# Fitting a helical minibinder to a YceI-like protein

A site that mixes exposed aromatic rings with charged side chains poses a chemical problem: a binder must cover the nonpolar surface without stranding polar groups away from water. Here the site belongs to a lipid/polyisoprenoid-binding YceI-like domain-containing protein from Acetobacteraceae, and the binder has 84 residues.

Target sequence: MKTRFLKGAGAAFALTLLSSTAYAANPADVQSGAYTVETSHTQIGFSVLHFGFTYYSGQISGVTGALQLDTAHPEASHLNVTIPVSSISTTSTVLTSELKNGEWFDVAKYPDATFVSTQVRRTGTDEALVTGNLTLHGVTHPEVLHVHFVGAGVNPMDKAYTVGFQAEATIHRSDFGVKKYVPYVGDDVTLTIAGAFEKTAAK

Starting binder: SQELANLKEAFRELAGEAEKLKAEQEAVGTKKSREIVKELEGLLKQIRESQRALKQGNPDLKALRAIFMRIFTRVIELKERAEQ

The two are predicted to dock like this:
């Protein structure tokens, strides 16, 4: 078949896409209320340009926190998370160790970052800008998350009502006093965030 | 220039990193660690030569940036070797 599928995107891919799509309600159908971070499905990927030609990347896990979600008035929503920078990992044990030491993030002194939202502005049906105060390396600086709603539904593993988001941001590590080798190890840190939240079992 | 200031600071930081690794390996005292120390002594000499070149009236910033990148990469490789 020459048209592997201009129309079907290849039958196998079309079926795979349909089977992997989270069939969430419309964002308006997502349950409002109090949510807690579902830690095992929440992670922060980061990347930094190295010498101008390759990106080094790693991840942070163990995020905890709360989301007050108001789907009727999304701007009234509030996010407060704790990010254990001490969980940072890369594919290099040397780099992971270096990132944790006192000349970088100094996780012995500053084991956690925090993000507390200050403004939520819906920018589309399933998109929002979330502005908040990021505290990292003991320094607080306002940052903006570009958030996209992914899906919602009952998690079959634990039966909790779960809502998922993807977010992106670019921060400048020098704003947080993490300046070593700037700009040869890039100042821009690109964040790719998967955020999972479970509705609190309250009545 | 901004690149001149950036390179001066970067070489200062790299010298500190190389000296730190050298001191750590001197305390280990194995054949491998002594080989690492010897190489770090050579790299530190190159760092100091580059720092002197940066103080000249018209330093070759492109060449010095390339030297920085090469030494930085080698220091990382030596750290990896030290952990093996």
């Amino acid at each position: 078949m020459k048209t592997r599928f201009l129309k079907g995107a290849g039958a196998a891919f079309a079926l795979t896409l349909l089977s992997s799509t989270a069939y969430a309600a419309n964002p308006a159908d997502v349950q409002s209320g109090a949510y807690t971070v579902e830690t095992s499905h929440t992670q922060i990927g980061f990347s930094v340009l190295h010498f101008g030609f390759t990106y080094y990347s790693g991840q942070i896990s163990g995020v905890t926190g709360a989301l007050q979600l108001d789907t009727a008035h999304p701007e009234a929503s509030h996010l407060n998370v704790t990010i254990p920078v001490s969980s940072i990992s890369t594919t290099s044990t040397v780099l992971t160790s270096e990132l944790k030491n006192g000349e970088w993030f100094d996780v012995a002194k500053y084991p956690d970052a925090t993000f507390v939202s200050t403004q939520v502005r819906r920018t589309g049906t399933d998109e929002a800008l979330v502005t908040g105060n990021l505290t990292l390396h003991g320094v607080t600086h306002p940052e903006v998350l570009h958030v996209h709603f992914v899906g919602a539904g009952v998690n079959p593993m634990d039966k909790a009502y779960t809502v998922g988001f993807q977010a992106e941001a670019t921060i400048h590590r020098s704003d947080f006093g993490v300046k070593k080798y700037v700009p040869y190890v890039g100042d821009d840190v690109t964040l790719t965030i998967a955020g999972a939240f479970e509705k609190t079992a309250a009545k | 220039s901004q690149e001149l200031a950036n390179l001066k600071e970067a070489f200062r930081e790299l010298a500190g990193e190389a000296e730190k690794l050298k001191a750590e390996q001197e305390a280990v005292g194995t054949k491998k660690s002594r080989e690492i120390v010897k190489e770090l002594e050579g790299l530190l000499k190159q760092i100091r030569e580059s720092q002197r070149a940066l103080k000249q009236g018209n330093p070759d910033l492109k060449a010095l940036r390339a030297i920085f990148m090469r030494i930085f990469t080698r220091v990382i490789e030596l750290k990896e070797r030290a952990e093996q």

Every structure here is computed, and every binding outcome is inferred from those models rather than measured.

The binder's first helix lies along a target loop that includes Lys180, Tyr181, Pro183 and Tyr184. Its third helix meets the same loop, the target's His50 and Phe51, and a target helix bearing Thr93, Val94 and Glu98. Each variant makes one replacement in the incumbent, the best design so far, and is compared with it.

## Leu7Tyr

According to the prediction, the Leu7Tyr variant binds far worse than the incumbent. Leu7, in the first helix, rests against the target's Tyr184, whereas the variant has no reliable bound arrangement. A larger, rigid ring may not fit where leucine does.

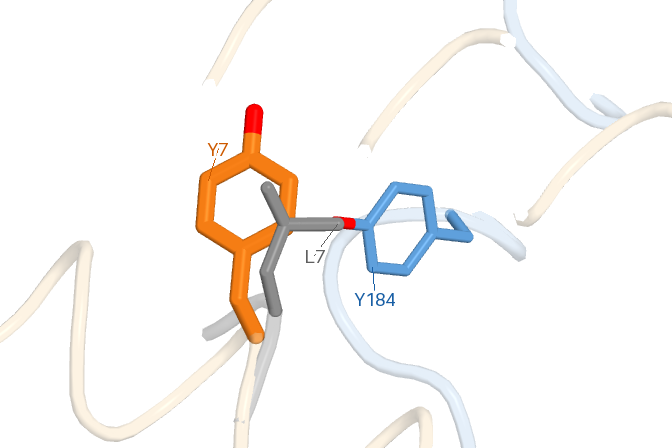
Leu7Tyr beside target Tyr184, with the old side chain in gray, the new one in orange and target residues in blue. Here and below, any dashes link polar atoms that lie close in one sampled model; the discussion ignores those that don't recur across predictions.

## Phe68Leu

The predicted effect of Phe68Leu on binding is strongly detrimental. From the third helix, Phe68 touches the target's Tyr181 and Tyr184, and with leucine the binder's placement becomes uncertain. Leucine is still hydrophobic, so the ring's reach and flat face probably matter.

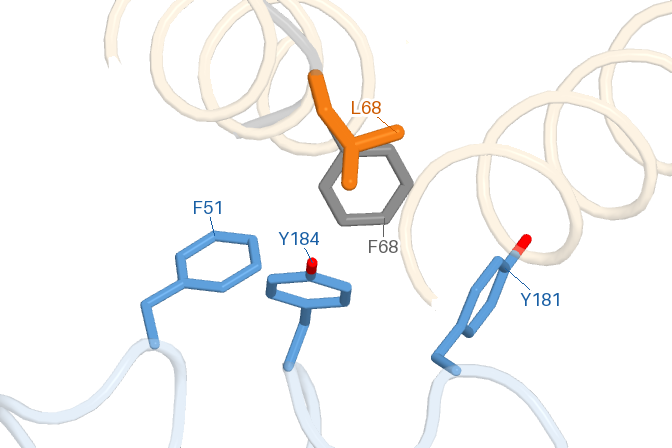
Phe68Leu, laid onto the incumbent's pose, with target Phe51, Tyr181 and Tyr184.

## Glu13Arg

It would seem that Glu13Arg leaves predicted affinity far lower. Glu13, in the first helix, lies against the target's Lys180 and Tyr181 and hydrogen-bonds to the Tyr181 backbone. Arginine yields no dependable complex, plausibly because it cannot accept that bond and brings positive charge near a lysine.

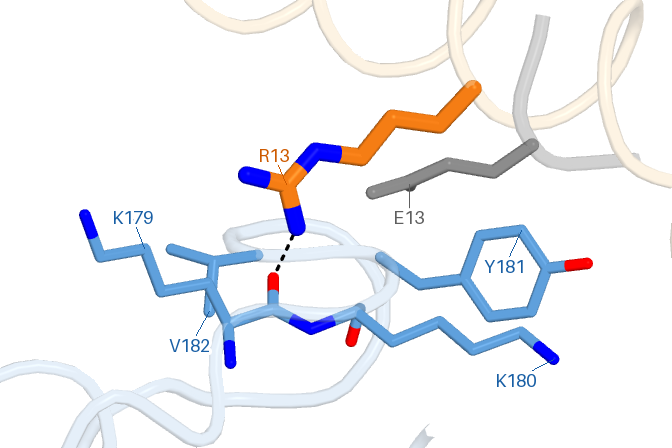
Glu13Arg beside target Lys179, Lys180, Tyr181 and Val182.

## Asn6Leu

In the models, the Asn6Leu variant seems to bind much less strongly than the incumbent. Asn6, early in the first helix, contacts the target's Pro183 and Tyr184. Leucine might be expected to suit those rings, yet the variant is not docked convincingly. The contacts alone do not explain why.

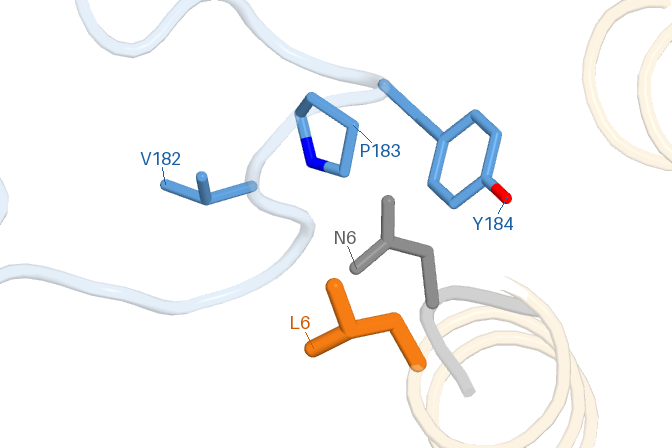
Asn6Leu beside target Val182, Pro183 and Tyr184.

## Phe72Glu

Introduced into the third helix, Phe72Glu severely compromises computed affinity. Phe72 sits among the target's His50, Phe51, Tyr181 and Val185, while glutamate leaves the binding mode unresolved. Burying a carboxylate in this largely nonpolar patch probably strips away its water with little compensation.

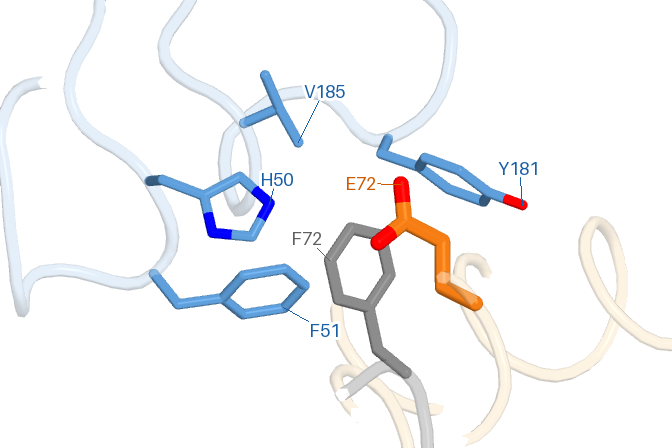
Phe72Glu with target His50, Phe51, Tyr181 and Val185.

## Ala10Ser

The Ala10Ser variant is predicted to bind far worse than the incumbent. Ala10 presents its methyl group from the first helix to the target's Tyr184. Serine adds only a hydroxyl, but no trustworthy complex emerges, suggesting that this spot accommodates a polar group poorly.

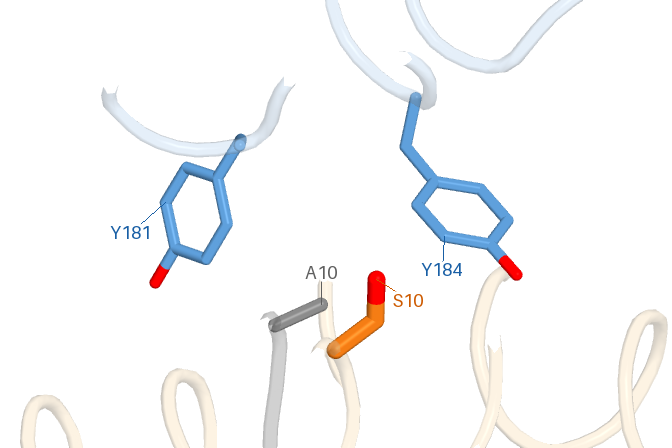
Ala10Ser beside target Tyr181 and Tyr184.

## Glu80Asp

The effect of Glu80Asp on modelled binding is highly unfavorable. Glu80, late in the third helix, leans on the target's Val94, which the shorter aspartate only grazes. The hydrogen bond from binder Glu83 to target Thr93 also disappears. Since the charge is unchanged, lost reach is a plausible cause.

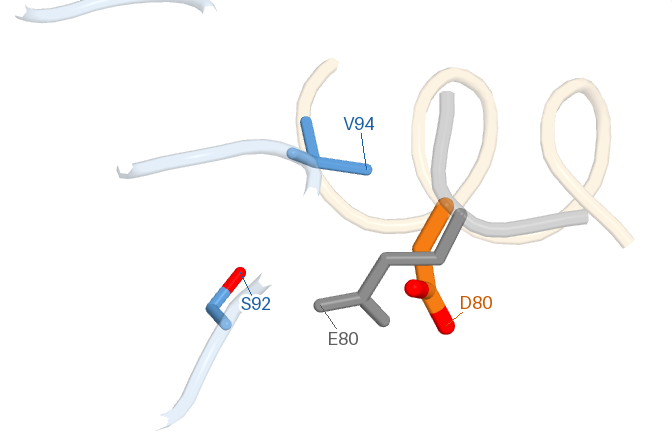
Glu80Asp with target Ser92 and Val94.

## Glu17Ile

Glu17Ile appears to leave computed affinity much lower. Glu17, in the first helix, forms a salt bridge with the target's Lys180, although it also lies near the like charges of target Glu98 and Glu103. With isoleucine, the binder has no well-defined position. Losing the bridge may cost more than relieving the repulsion gains.

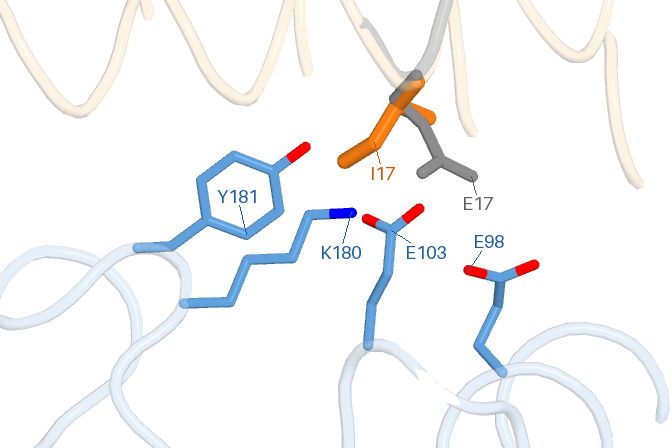
Glu17Ile, laid onto the incumbent's pose, with target Glu98, Glu103, Lys180 and Tyr181.

## Phe72Leu

In the prediction, the Phe72Leu variant seems to bind about as strongly as the incumbent. Leucine keeps contact with the target's Phe51 and Tyr181 but gives up His50 and Val185, and binder Glu83 loses its hydrogen bond to Thr93. Compared with glutamate, this suggests that position 72 needs nonpolar bulk more than aromaticity. The starting design remains the incumbent.

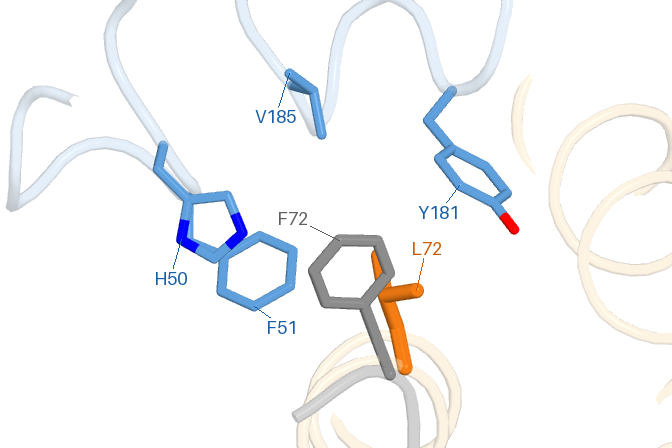
Phe72Leu with target His50, Phe51, Tyr181 and Val185.

## Ile76Phe

Introduced into the third helix, Ile76Phe gives an improved predicted affinity. Isoleucine makes no consistent contact with the target, whereas phenylalanine reaches Val94 and Leu95 on the target helix. The longer side chain probably helps by covering more hydrophobic surface. This variant becomes the incumbent.

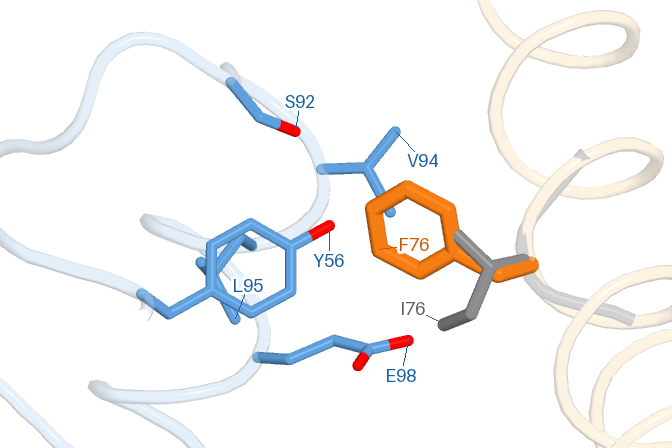
Ile76Phe with target Tyr56, Ser92, Val94, Leu95 and Glu98.

## Glu17His

According to the prediction, the Glu17His variant binds far worse than the new incumbent. The carboxylate that pairs with target Lys180 is gone, and the complex cannot be modelled with confidence. Histidine is polar but mostly uncharged, so polarity alone appears insufficient here.

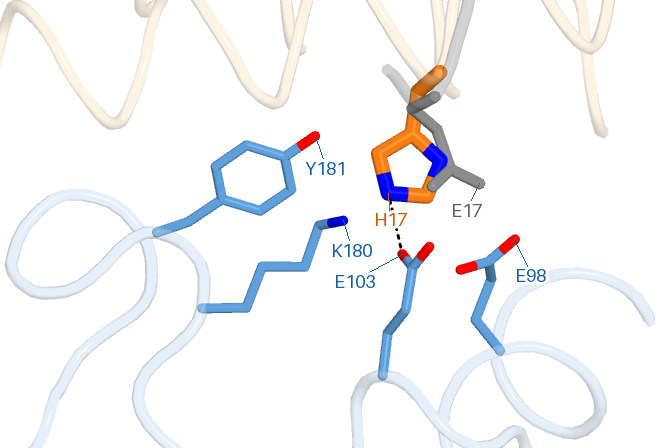
Glu17His with target Glu98, Glu103, Lys180 and Tyr181.

## Leu7Trp

The computed effect of Leu7Trp on binding is severely detrimental. Where leucine fits against target Tyr184, tryptophan leaves the binder without a credible placement. Together with the tyrosine result, this suggests too little room for a large aromatic group.

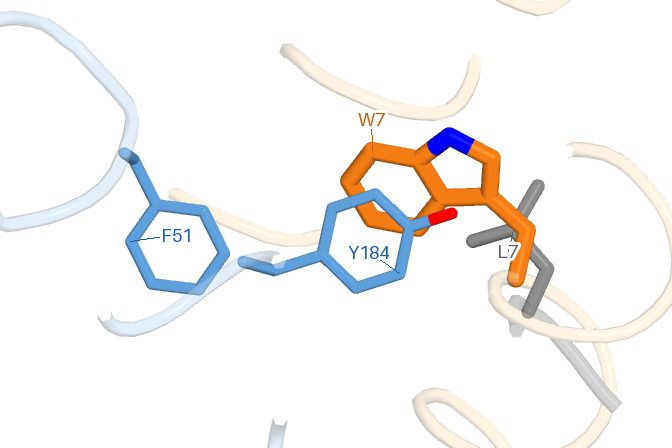
Leu7Trp beside target Phe51 and Tyr184.

## Phe76Val

It would seem that Phe76Val leaves predicted affinity lower. Valine gives up the ring's packing against target Val94 and Leu95 and, like the original isoleucine, makes no lasting contact. Both beta-branched residues appear too short to span the gap, and Phe76 stays.

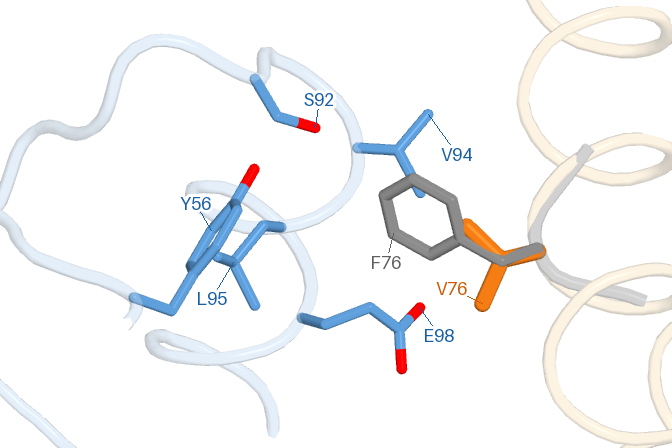
Phe76Val with target Tyr56, Ser92, Val94, Leu95 and Glu98.

## Glu17Asp

In the models, the Glu17Asp variant seems to bind more strongly than the incumbent. Aspartate keeps the salt bridge to target Lys180 and remains near Glu103, but it is no longer close to Glu98 and now hydrogen-bonds to Tyr181. The backbones of binder Glu13 and Leu14 also gain hydrogen bonds to that tyrosine.

Unlike isoleucine or histidine, aspartate preserves the negative charge, and its shorter reach may both ease repulsion and let Tyr181 settle against the first helix. Asp17 is carried forward alongside Phe76.

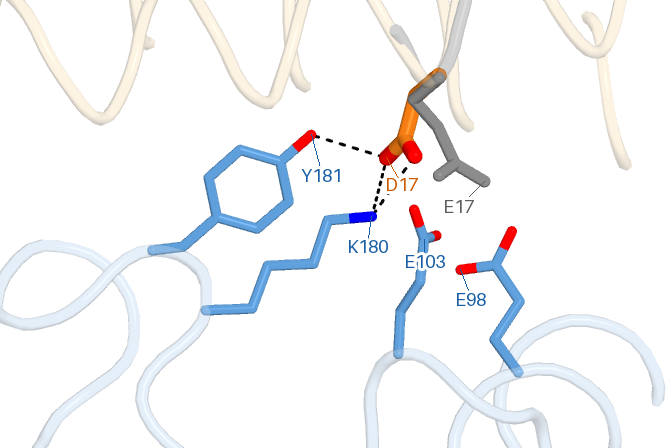
Glu17Asp with target Glu98, Glu103, Lys180 and Tyr181.

## Glu83Asn

Introduced at the end of the third helix, Glu83Asn roughly conserves predicted affinity. Glutamate hydrogen-bonds to target Thr93 and touches Val94, while asparagine retains only the Val94 contact. The bond may be worth little because water can substitute for it. The incumbent is unchanged.

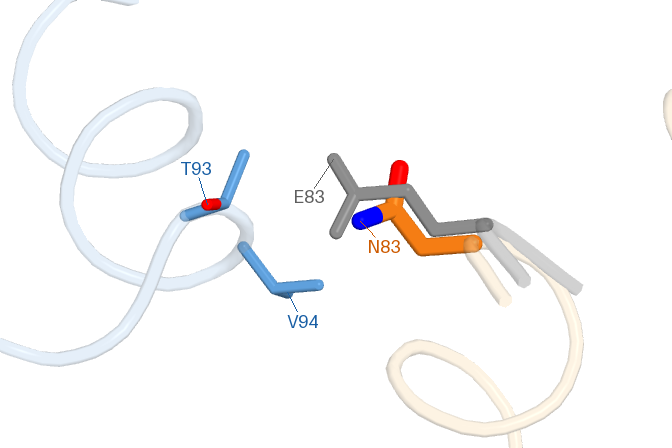
Glu83Asn beside target Thr93 and Val94.

## Glu83Ala

The Glu83Ala variant is predicted to bind much as the incumbent does. Alanine lacks the hydrogen bond to target Thr93 and scarcely reaches Val94, so neither contact looks essential. This also makes loss of that bond an unlikely explanation for the Glu80Asp result. Glu83 is retained.

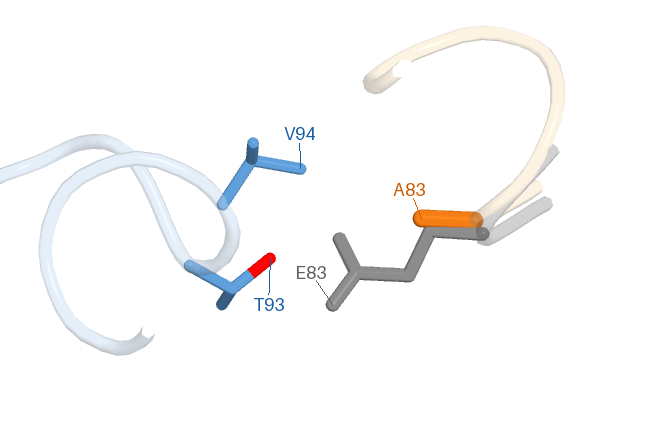
Glu83Ala beside target Thr93 and Val94.

## Ala10Met

The predicted effect of Ala10Met on binding is detrimental. Methionine keeps alanine's contact with target Tyr184 and adds Tyr181 and Pro183, while binder Met69 gains contact with target Phe53 and Tyr184. However, binder Asn6 parts from Tyr184, and the Leu14 backbone loses its hydrogen bond to Tyr181. The added bulk may disturb how the loop sits on the first helix, outweighing the new packing. Ala10 stays.

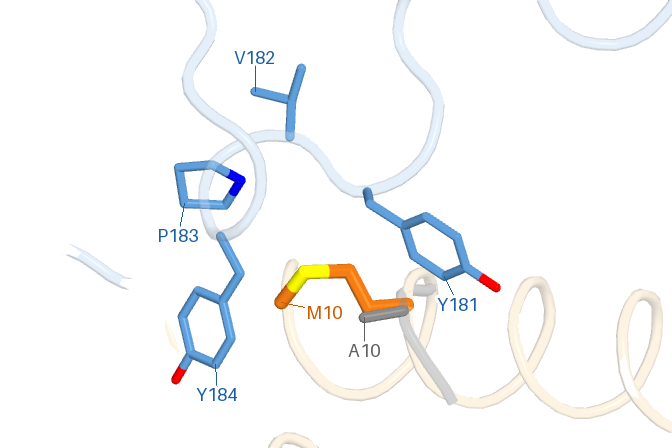
Ala10Met with target Tyr181, Val182, Pro183 and Tyr184.

## The design with Ile76Phe and Glu17Asp

The best design in the series carries Ile76Phe and Glu17Asp. It is predicted to bind far better than the start, and its interface is modelled with confidence.

Final binder: SQELANLKEAFRELAGDAEKLKAEQEAVGTKKSREIVKELEGLLKQIRESQRALKQGNPDLKALRAIFMRIFTRVFELKERAEQ

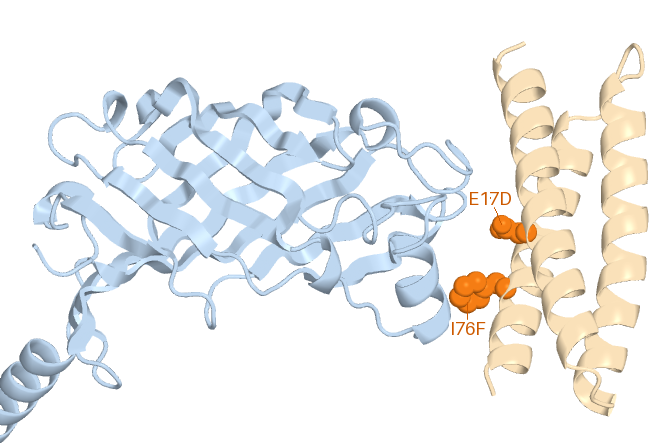
The whole final complex, with the target in pale blue, the binder in pale orange, and binder Asp17 and Phe76 as orange spheres.

## What this target wants from a binder

The predictions favor a close fit around the target's Tyr181 and Tyr184. On the binder, that means asparagine at 6, leucine at 7, a small nonpolar alanine at 10 and a phenylalanine ring at 68. Near target Lys180, they favor acidic side chains: glutamate at 13 and the shorter aspartate at 17.

Along the rest of the third helix, the models prefer a hydrophobic residue at 72, where phenylalanine and leucine serve about equally. They also reward side chains long enough to reach the target helix, with Phe76 meeting Val94 and Leu95, and Glu80 meeting Val94. Position 83 tolerates asparagine or alanine. Binder Arg65, Met69 and Lys79 also contact the target, the last through a salt bridge to Glu98, but their importance is untested.

The predictions argue against leucine at 6 or 68, large aromatics at 7, added polarity or bulk at 10, charge reversal at 13, loss of the acid at 17, a carboxylate at 72, and shorter side chains at 76 or 80.